The target was a nucleotidyltransferase-like protein from Marinomonas foliarum.

Target sequence: MVIEFMLTKLPEGTEVYVFGSFINTASPNDLDILFLYDPSKCLPQNAYKEHLSFIEYLEVCSELKVDATLLTYEEQLESNFLAISKAIPVNECEELTKRFTRINYSLRSKFAAERGVSLTTIITIF

Starting nanobody binder, numbered sequentially along the chain: DVQLQASGGGSVQAGGSLRLSCVASQNIFSFNFMGWYRQVPGSQRERVALIIKEYTSYAGSVEGRFTISRDNAKNSIYLQMNNLKPEDSAVYYCRALRGREYWGQGTQVTVSS

The predicted pose of the binder on its target:
């Protein structure tokens, strides 16, 4: 599944970033994700729930536990968090894309082996 | 509901140090961010220091002199204030965010020249 399609399922105006150990180390323990969202489109008390499906998607596709940070645009402005964390937009993080590709290939290979079919057949299904 | 208790204020001479504490009634690692703010009479409350996960941010006027930290085991954040100046005199408040904002009661810091 293309990450861009999954982004369309988030509350309108939500931006998603990667930061922390994933972009700074060769062997990250988790995937640090920042959601910047519009409180007029998603109430702060519901923010985690409204982003949970995307969090679960990232956990499946990365095989890492996601550590989500949720900030409104005003909270980002107040903290300057994007700059201090050196966060990278999720759709611009090449390391994440490479990981998704590798893991998706592994998942397709495992599914093909379990069903006794070729990997080429599986690729057209996923 | 979350309760925050700020303490550690007092009077010191310029160049002195103080350490403020803020204890939360619930586990603090679940908050989006926490921080310290200060207010002098007749002015708006101003940001002093913020902490989000392991990342910290400071007002320019306190950078290099103040350090925010936290201790998850004690459900606490701290503000170590070194080389205090008279303009640091204010009521200091801790703040935490989780779905909504929570404020502690203020603790007075007075720095005399």
């Amino acid at each position: 599944m293309v990450i861009e399609f999954m982004l369309t399922k988030l509350p309108e105006g939500t931006e998603v970033y990667v930061f922390g150990s994933f972009i700074n180390t060769a062997s990250p323990n988790d995937l640090d994700i920042l959601f910047l969202y519009d409180p007029s489109k998603c109430l702060p008390q519901n923010a985690y729930k409204e982003h949970l499906s995307f969090i679960e998607y990232l956990e499946v596709c990365s095989e890492l536990k996601v550590d989500a940070t949720l900030l409104t645009y005003e909270e980002q402005l107040e903290s300057n968090f994007l700059a201090i964390s050196k966060a990278i937009p999720v759709n611009e993080c090449e390391e994440l894309t490479k990981r998704f590709t590798r893991i998706n290939y592994s998942l397709r290979s495992k599914f093909a082996a379990e069903r006794g079919v070729s990997l080429t057949t599986i690729i057209t299904i996923f | 509901d979350v309760q925050l208790q700020a303490s550690g204020g007092g009077s010191v001479q310029a160049g002195g140090s103080l350490r403020l504490s803020c204890v939360a009634s619930q586990n603090i690692f679940s908050f989006n961010f926490m921080g310290w703010y200060r207010q002098v009479p007749g002015s708006q409350r101003e940001r002093v220091a913020l902490i989000i996960k392991e990342y910290t941010s400071y007002a320019g006027s306190v950078e290099g002199r103040f350090t925010i930290s936290r201790d998850n085991a004690k459900n606490s954040i701290y503000l170590q204030m070194n080389n205090l100046k008279p303009e640091d005199s204010a009521v200091y408040y801790c703040r935490a965010l989780r779905g909504r904002e929570y404020w502690g009661q203020g603790t007075q810091v007075t720095v005399s020249s």

All structures were modelled, and every statement about binding is a prediction drawn from them rather than a measurement.

## Step 1: CDR2 and CDR3

With Leu50Ile + Tyr55Ser + Leu97Tyr, predicted affinity fell sharply. In the starting binder, Leu50 lay against target Glu78 and Ser79, Leu97 against target Glu75, and Tyr55 across target Phe19, Phe81, Ile84 and Ser85. Serine is too small to cover that largely hydrophobic patch, but the variant could not be placed reliably, so the cause remained open.

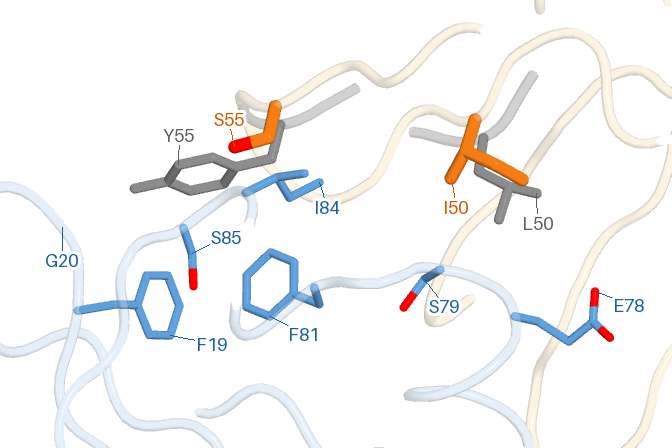
Tyr55Ser and Leu50Ile near target Phe19, Glu78, Ser79 and Phe81, with old side chains gray, new ones orange and target residues blue. Only one of the repeated predictions is pictured each time, with dashes for its possible hydrogen bonds; the discussion ignores those that don't recur across predictions.

## Step 2: Position 33

Phe33Met raised predicted affinity, and the variant became the parent. In CDR1, the phenylalanine had touched target Leu71 and Glu75, whereas methionine kept only Glu75. The contacts alone did not explain the gain, although a flexible chain may have fitted beside the glutamate more easily than a rigid ring.

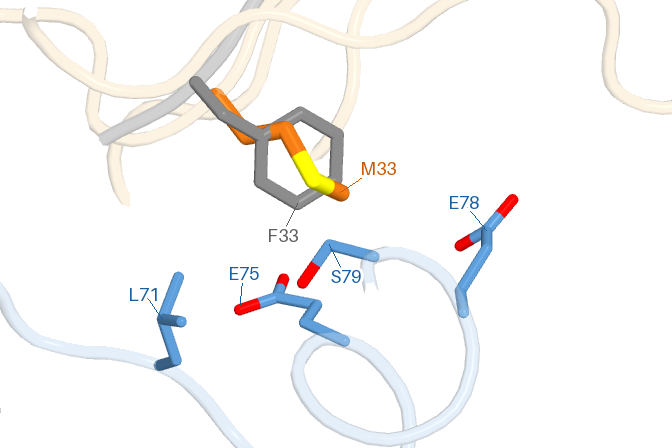
Phe33Met with target Leu71, Glu75, Glu78 and Ser79.

## Step 3: Position 95

Arg95Lys was expected to hurt, and the parent was kept. Both side chains formed a salt bridge from CDR3 to target Glu78. Arginine's flat guanidinium group can engage both oxygens of a carboxylate and reaches farther than lysine's amine, which suggested that geometry mattered here as well as charge.

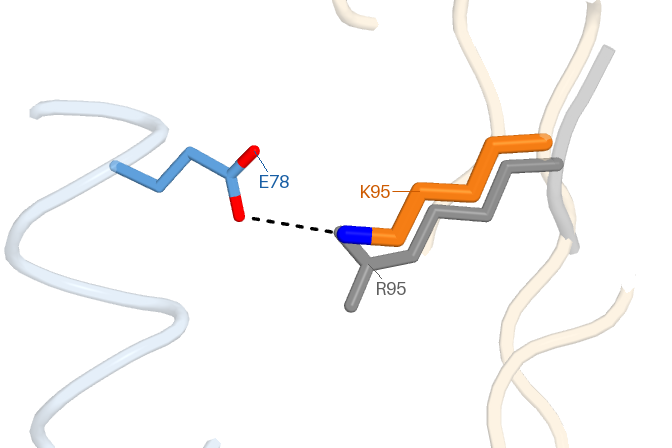
Arg95Lys beside target Glu78.

## Step 4: Positions 53, 56 and 99

Predicted affinity dropped steeply with Lys53His + Thr56Tyr + Gly99His. The parent's Lys53 had rested on target Phe19 and formed salt bridges with target Asp32 and Asp67. Binder Thr56 only grazed target Ile84, and binder Gly99 made a main-chain hydrogen bond with target Gln45. Histidine, short and mostly neutral, would be a poor partner for the aspartates, though no dependable model emerged to test this.

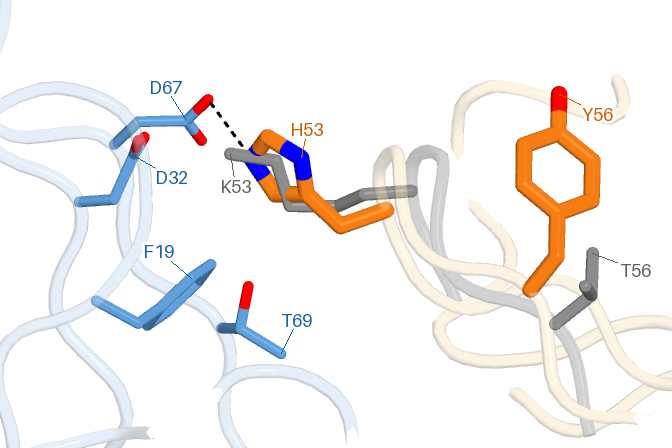
Lys53His and Thr56Tyr with target Phe19, Asp32, Asp67 and Thr69.

## Step 5: Positions 52 and 97

Ile52Val + Leu97Ile was expected to help, and both replacements were carried forward. Binder Val52 kept the contact with target Phe81 but gave up target Leu71, while binder Ile97 only brushed target Glu75, where leucine had packed. Binder Asn32 gained packing on target Leu70, binder Tyr37 lost its packing on target Glu78, and binder Lys53 lost its bridge to target Asp32. These contacts offered no clear reason for the gain, and neither replacement could be credited separately.

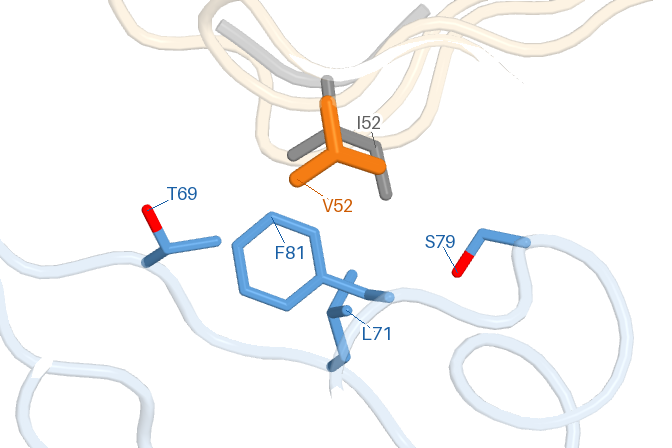
Ile52Val among target Thr69, Leu71, Ser79 and Phe81.

## Step 6: All three CDRs

Predicted affinity rose with Asn32Ser + Ser57Asn + Gly99Pro, giving a new parent. Binder Ser32 preserved the hydrogen bond to the backbone of target Leu70, without asparagine's packing. Binder Asn57 preserved the bond to the backbone of target Ser79 and added packing on that residue and target Ile84. Where glycine had by now only skimmed target Pro44 and Gln45, binder Pro99 settled against target Pro44, Ala47 and Leu70. Its ring plausibly supplied nonpolar surface and stiffened CDR3, although the gain belonged to the trio.

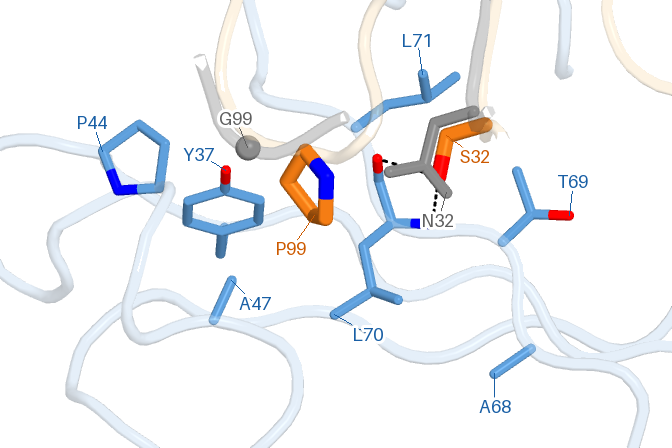
Asn32Ser and Gly99Pro with target Pro44, Ala47, Thr69 and Leu70.

## Step 7: Two positions in CDR3

Ile97Leu + Pro99Gly restored two starting residues and was expected to hurt badly. Binder residue 97 packed on target Glu75 in both designs, but glycine exchanged proline's nonpolar contacts for a faint touch on target Pro44. Binder Ser32 also switched its hydrogen bond from target Leu70 to Glu75, and binder Lys53 left target Phe19. The result was consistent with a role for proline, without isolating it.

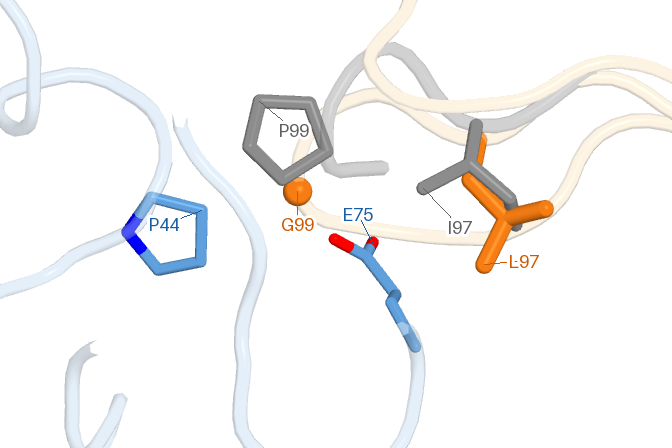
Pro99Gly and Ile97Leu near target Pro44 and Glu75, with the old binder laid onto the new pose.

## Step 8: Positions 33, 99 and 100

A large fall in predicted affinity followed Met33Gln + Pro99Arg + Arg100Gly. Binder Gln33 left target Glu75 to touch target Leu71 and hydrogen-bond with target Ser79. Binder Arg99 lay on target Gln45 instead of proline's nonpolar site, and position 100 stayed marginal. The new hydrogen bond evidently did not compensate for what was lost.

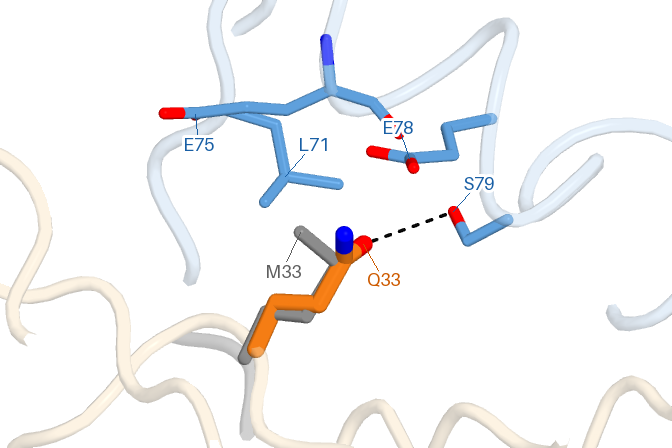
Met33Gln with target Leu71, Glu75, Glu78 and Ser79.

## Step 9: Positions 53 and 55

Lys53Arg + Tyr55Arg lowered predicted affinity greatly. Binder Arg53 kept lysine's contacts with target Phe19 and Asp67, and added target Phe81 and a salt bridge to target Asp32. Binder Arg55, however, held only target Phe81 and Ile84, losing Phe19 and Ser85. Putting a charge in place of a ring on this hydrophobic patch may have outweighed the extra bridge.

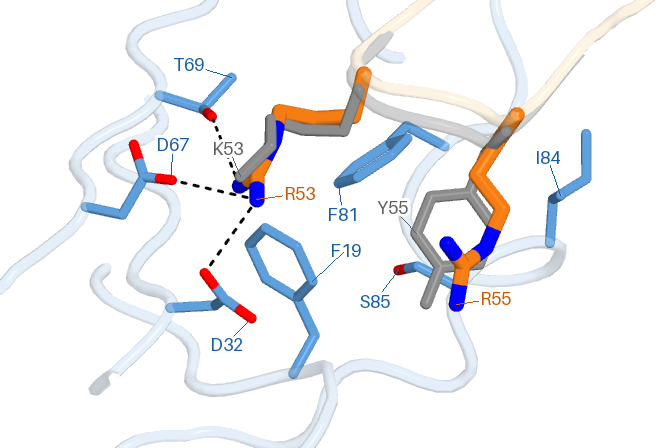
Lys53Arg and Tyr55Arg with target Phe19, Asp32, Asp67, Phe81 and Ile84.

## Step 10: Position 97

On its own, Ile97Phe was expected to hurt severely. The ring still met target Glu75, but the neighboring contacts changed. Binder Arg98 gained a hydrogen bond to target Tyr37, packing on target Pro44 and a salt bridge with target Glu75, while binder Pro99 lost target Pro44, Ala47 and Leu70. The bulkier side chain apparently rearranged CDR3 at the expense of proline's fit.

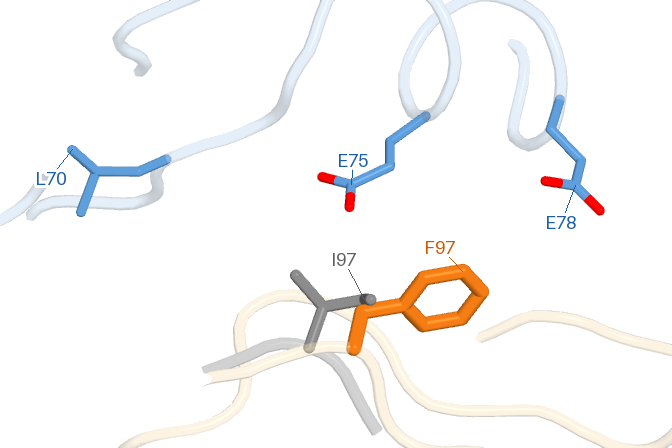
Ile97Phe beside target Leu70, Glu75 and Glu78.

## Step 11: Positions 55 and 56

Predicted affinity sank far below the parent's with Tyr55Arg + Thr56Ser. Binder Arg55 reached target Phe81, Ile84 and Ser85 but again missed Phe19. Serine, like threonine before it, hardly met target Ile84. With binder Lys53 unchanged this time, suspicion fell more firmly on the loss of the aromatic ring.

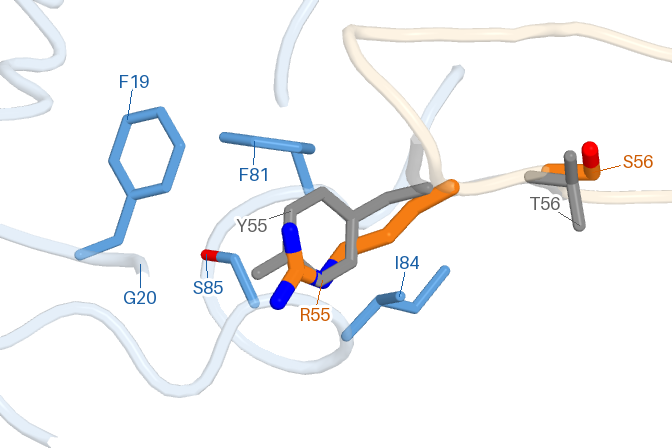
Tyr55Arg and Thr56Ser with target Phe19, Phe81, Ile84 and Ser85.

## Step 12: Positions 52 and 53

Val52Phe + Lys53Leu cut predicted affinity heavily. Binder Phe52 spread from target Phe81 to Ile84 and Ser85, while binder Leu53 touched target Ile84 in place of Phe19 and could not form the bridge to Asp67. The whole binder shifted: its Phe31 found target Phe19 and Gly20, but its Ser32 and Tyr37 lost their hydrogen bonds to target Leu70 and Glu78. Added bulk and lost charge could each have unseated it.

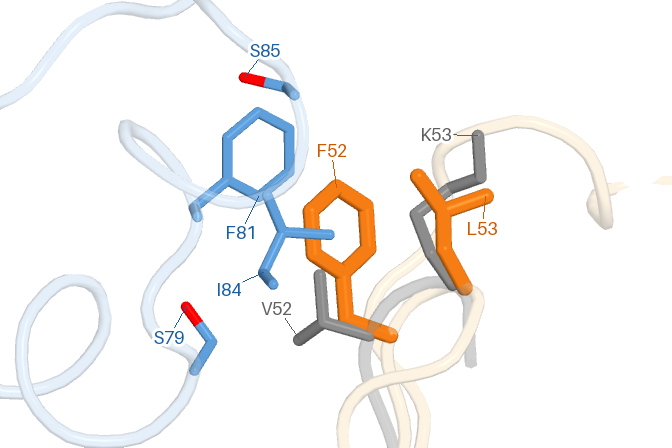
Val52Phe and Lys53Leu near target Phe81, Ile84 and Ser85, with the old binder laid onto the new pose.

## Step 13: Positions 55, 56 and 100

Tyr55Phe + Thr56Val + Arg100Lys left predicted affinity about level, and the parent stayed. Binder Phe55 reproduced tyrosine's contacts with target Phe19, Phe81, Ile84 and Ser85, which suggested that the ring mattered more than the hydroxyl. Binder positions 56 and 100 remained at the fringe, near target Ile84 and near target Pro44 and Gln45, respectively.

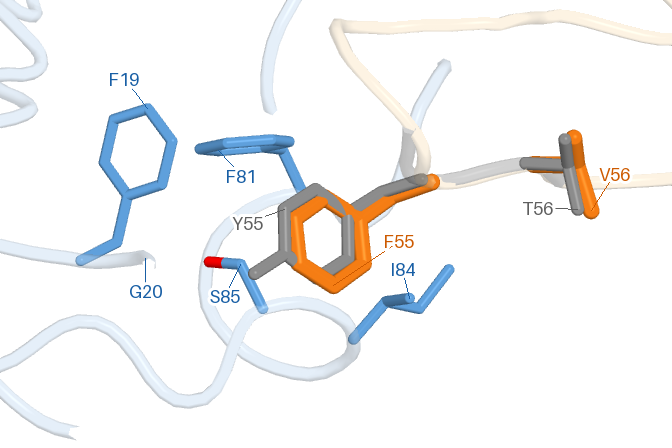
Tyr55Phe and Thr56Val with target Phe19, Phe81, Ile84 and Ser85.

## Step 14: Positions 32, 52 and 95

Ser32Thr + Val52Asn + Arg95Tyr was expected to hurt greatly, and its placement was uncertain. In the parent, Ser32 had bonded to the backbone of target Leu70, Val52 had leaned on target Phe81, and Arg95 had paired with target Glu78. Tyrosine could not supply that salt bridge, and asparagine put a polar amide where a hydrophobic contact had been. Either might have been costly.

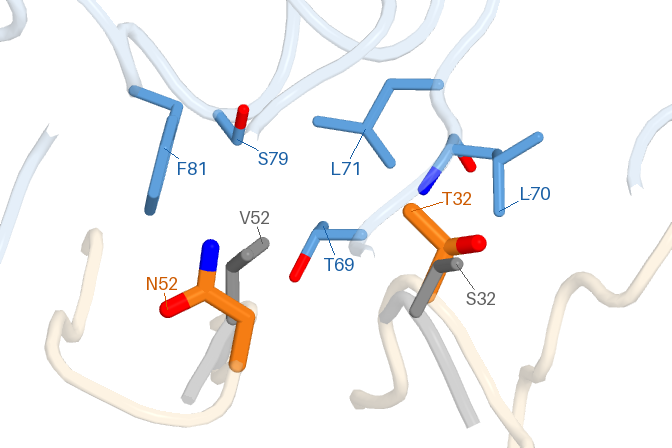
Ser32Thr and Val52Asn near target Leu70, Leu71 and Phe81, with the variant laid onto the parent's pose.

## Step 15: Position 100

Predicted affinity was essentially unchanged by Arg100Gln, which was not adopted. Glutamine lay more closely against target Pro44 and Gln45 than arginine had. Neither this packing nor the removal of the charge made an evident difference, as might be expected at the rim of an interface.

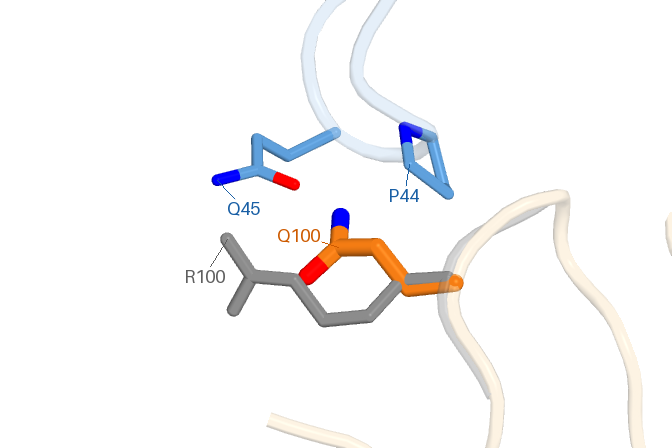
Arg100Gln beside target Pro44 and Gln45.

## Step 16: Two positions in CDR2

With Val52Trp + Tyr55Met, predicted affinity fell a long way. Binder Trp52 added target Ile84 to valine's contact with Phe81, while binder Met55 kept target Phe19, Ile84 and Ser85 but lost Phe81. Farther off, binder Leu50 left target Glu78 and binder Pro99 left target Pro44. The large indole may have crowded the site, and methionine may have covered the patch less well than a ring.

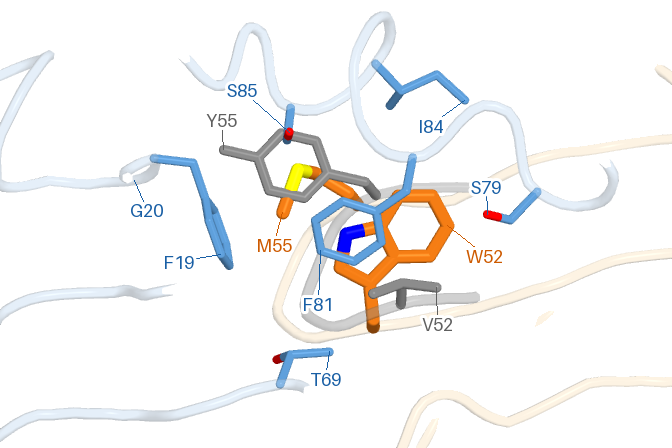
Tyr55Met and Val52Trp with target Phe19, Phe81, Ile84 and Ser85.

## Step 17: Positions 55 and 99

Tyr55Leu + Pro99Trp brought a steep decline in predicted affinity. Binder Leu55 retained target Phe81, Ile84 and Ser85 but not Phe19, which binder Lys53 also lost. Binder Trp99 lay on target Pro44 and Gln45, away from Ala47 and Leu70, and binder Ser32 lost its hydrogen bond to that leucine. Both new side chains were hydrophobic, so shape seemed to count as well.

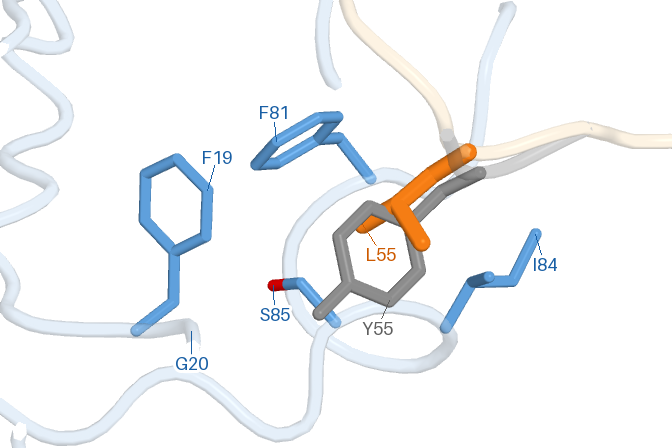
Tyr55Leu with target Phe19, Phe81, Ile84 and Ser85.

## Step 18: Three positions in CDR3

Ile97Leu + Pro99Gln + Arg100Tyr was expected to do serious harm. Leucine kept isoleucine's contact with target Glu75, while binder Gln99 and Tyr100 both rested on target Gln45. Position 99 no longer covered target Pro44, Ala47 or Leu70, a likely cost, though the other replacements could have contributed.

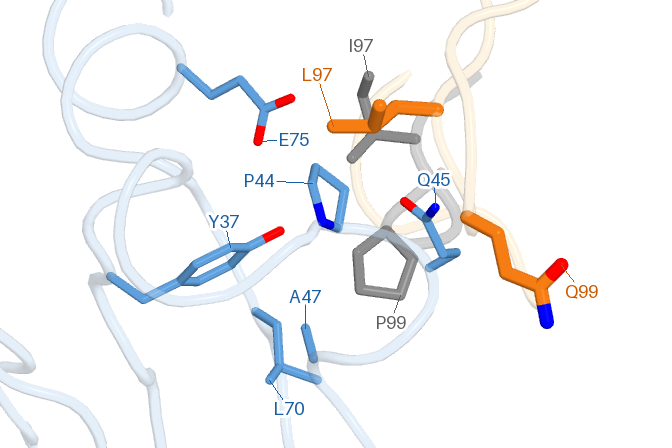
Pro99Gln and Ile97Leu with target Pro44, Gln45, Ala47, Leu70 and Glu75.

## Step 19: Positions 32, 50 and 99

Predicted affinity plunged with Ser32Gln + Leu50Tyr + Pro99Gln. The replacements put longer side chains where the binder's serine had bonded to target Leu70 and its leucine had fitted against target Glu78 and Ser79, and again removed the proline. Crowding and lost packing were both plausible, but no trustworthy arrangement was found to distinguish them.

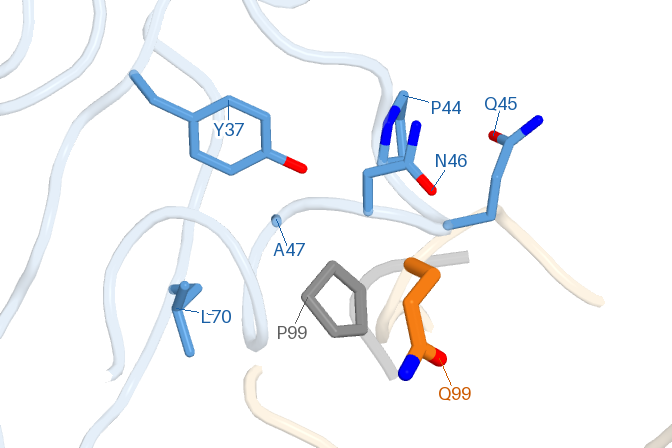
Pro99Gln near target Pro44, Gln45, Ala47 and Leu70, with the variant laid onto the parent's pose.

## What the predictions favored

The best design came from step 6 and carried Asn32Ser + Phe33Met + Ile52Val + Ser57Asn + Leu97Ile + Gly99Pro. Its interface was modelled with confidence, and its predicted affinity was far above that of the starting binder.

Final sequence: DVQLQASGGGSVQAGGSLRLSCVASQNIFSFSMMGWYRQVPGSQRERVALIVKEYTNYAGSVEGRFTISRDNAKNSIYLQMNNLKPEDSAVYYCRAIRPREYWGQGTQVTVSS

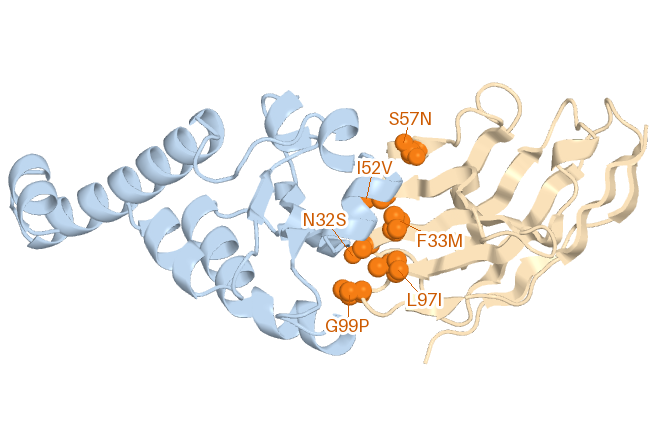
The whole final complex, with the target pale blue, the binder pale orange and side chains that differ from the start as orange spheres.

The predictions favored covering two largely nonpolar sites on the target. One, around Phe19, Phe81 and Ile84, suited tyrosine or phenylalanine at binder position 55, with a compact valine at 52. The other, formed by Pro44, Ala47 and Leu70, suited proline at binder position 99. Every variant that gave up the ring at 55 or the proline fared much worse, although always alongside other replacements.

Around these sites, the favored binder paired its Arg95 and framework Tyr37 with target Glu78, and its Lys53 with target Asp67. Its Ser32 and Asn57 bonded to the target backbone at Leu70 and Ser79, its Leu50 lay on target Glu78 and Ser79, and its Met33 and Ile97 flanked target Glu75. Binder positions 56 and 100 tolerated some variation.

Single replacements argued against lysine at binder position 95 and phenylalanine at 33 or 97. Combined ones cautioned against bulky rings at 52 and loss of the charge at 53. New salt bridges and hydrogen bonds did not rescue predicted affinity when they came with poorer coverage of either nonpolar site.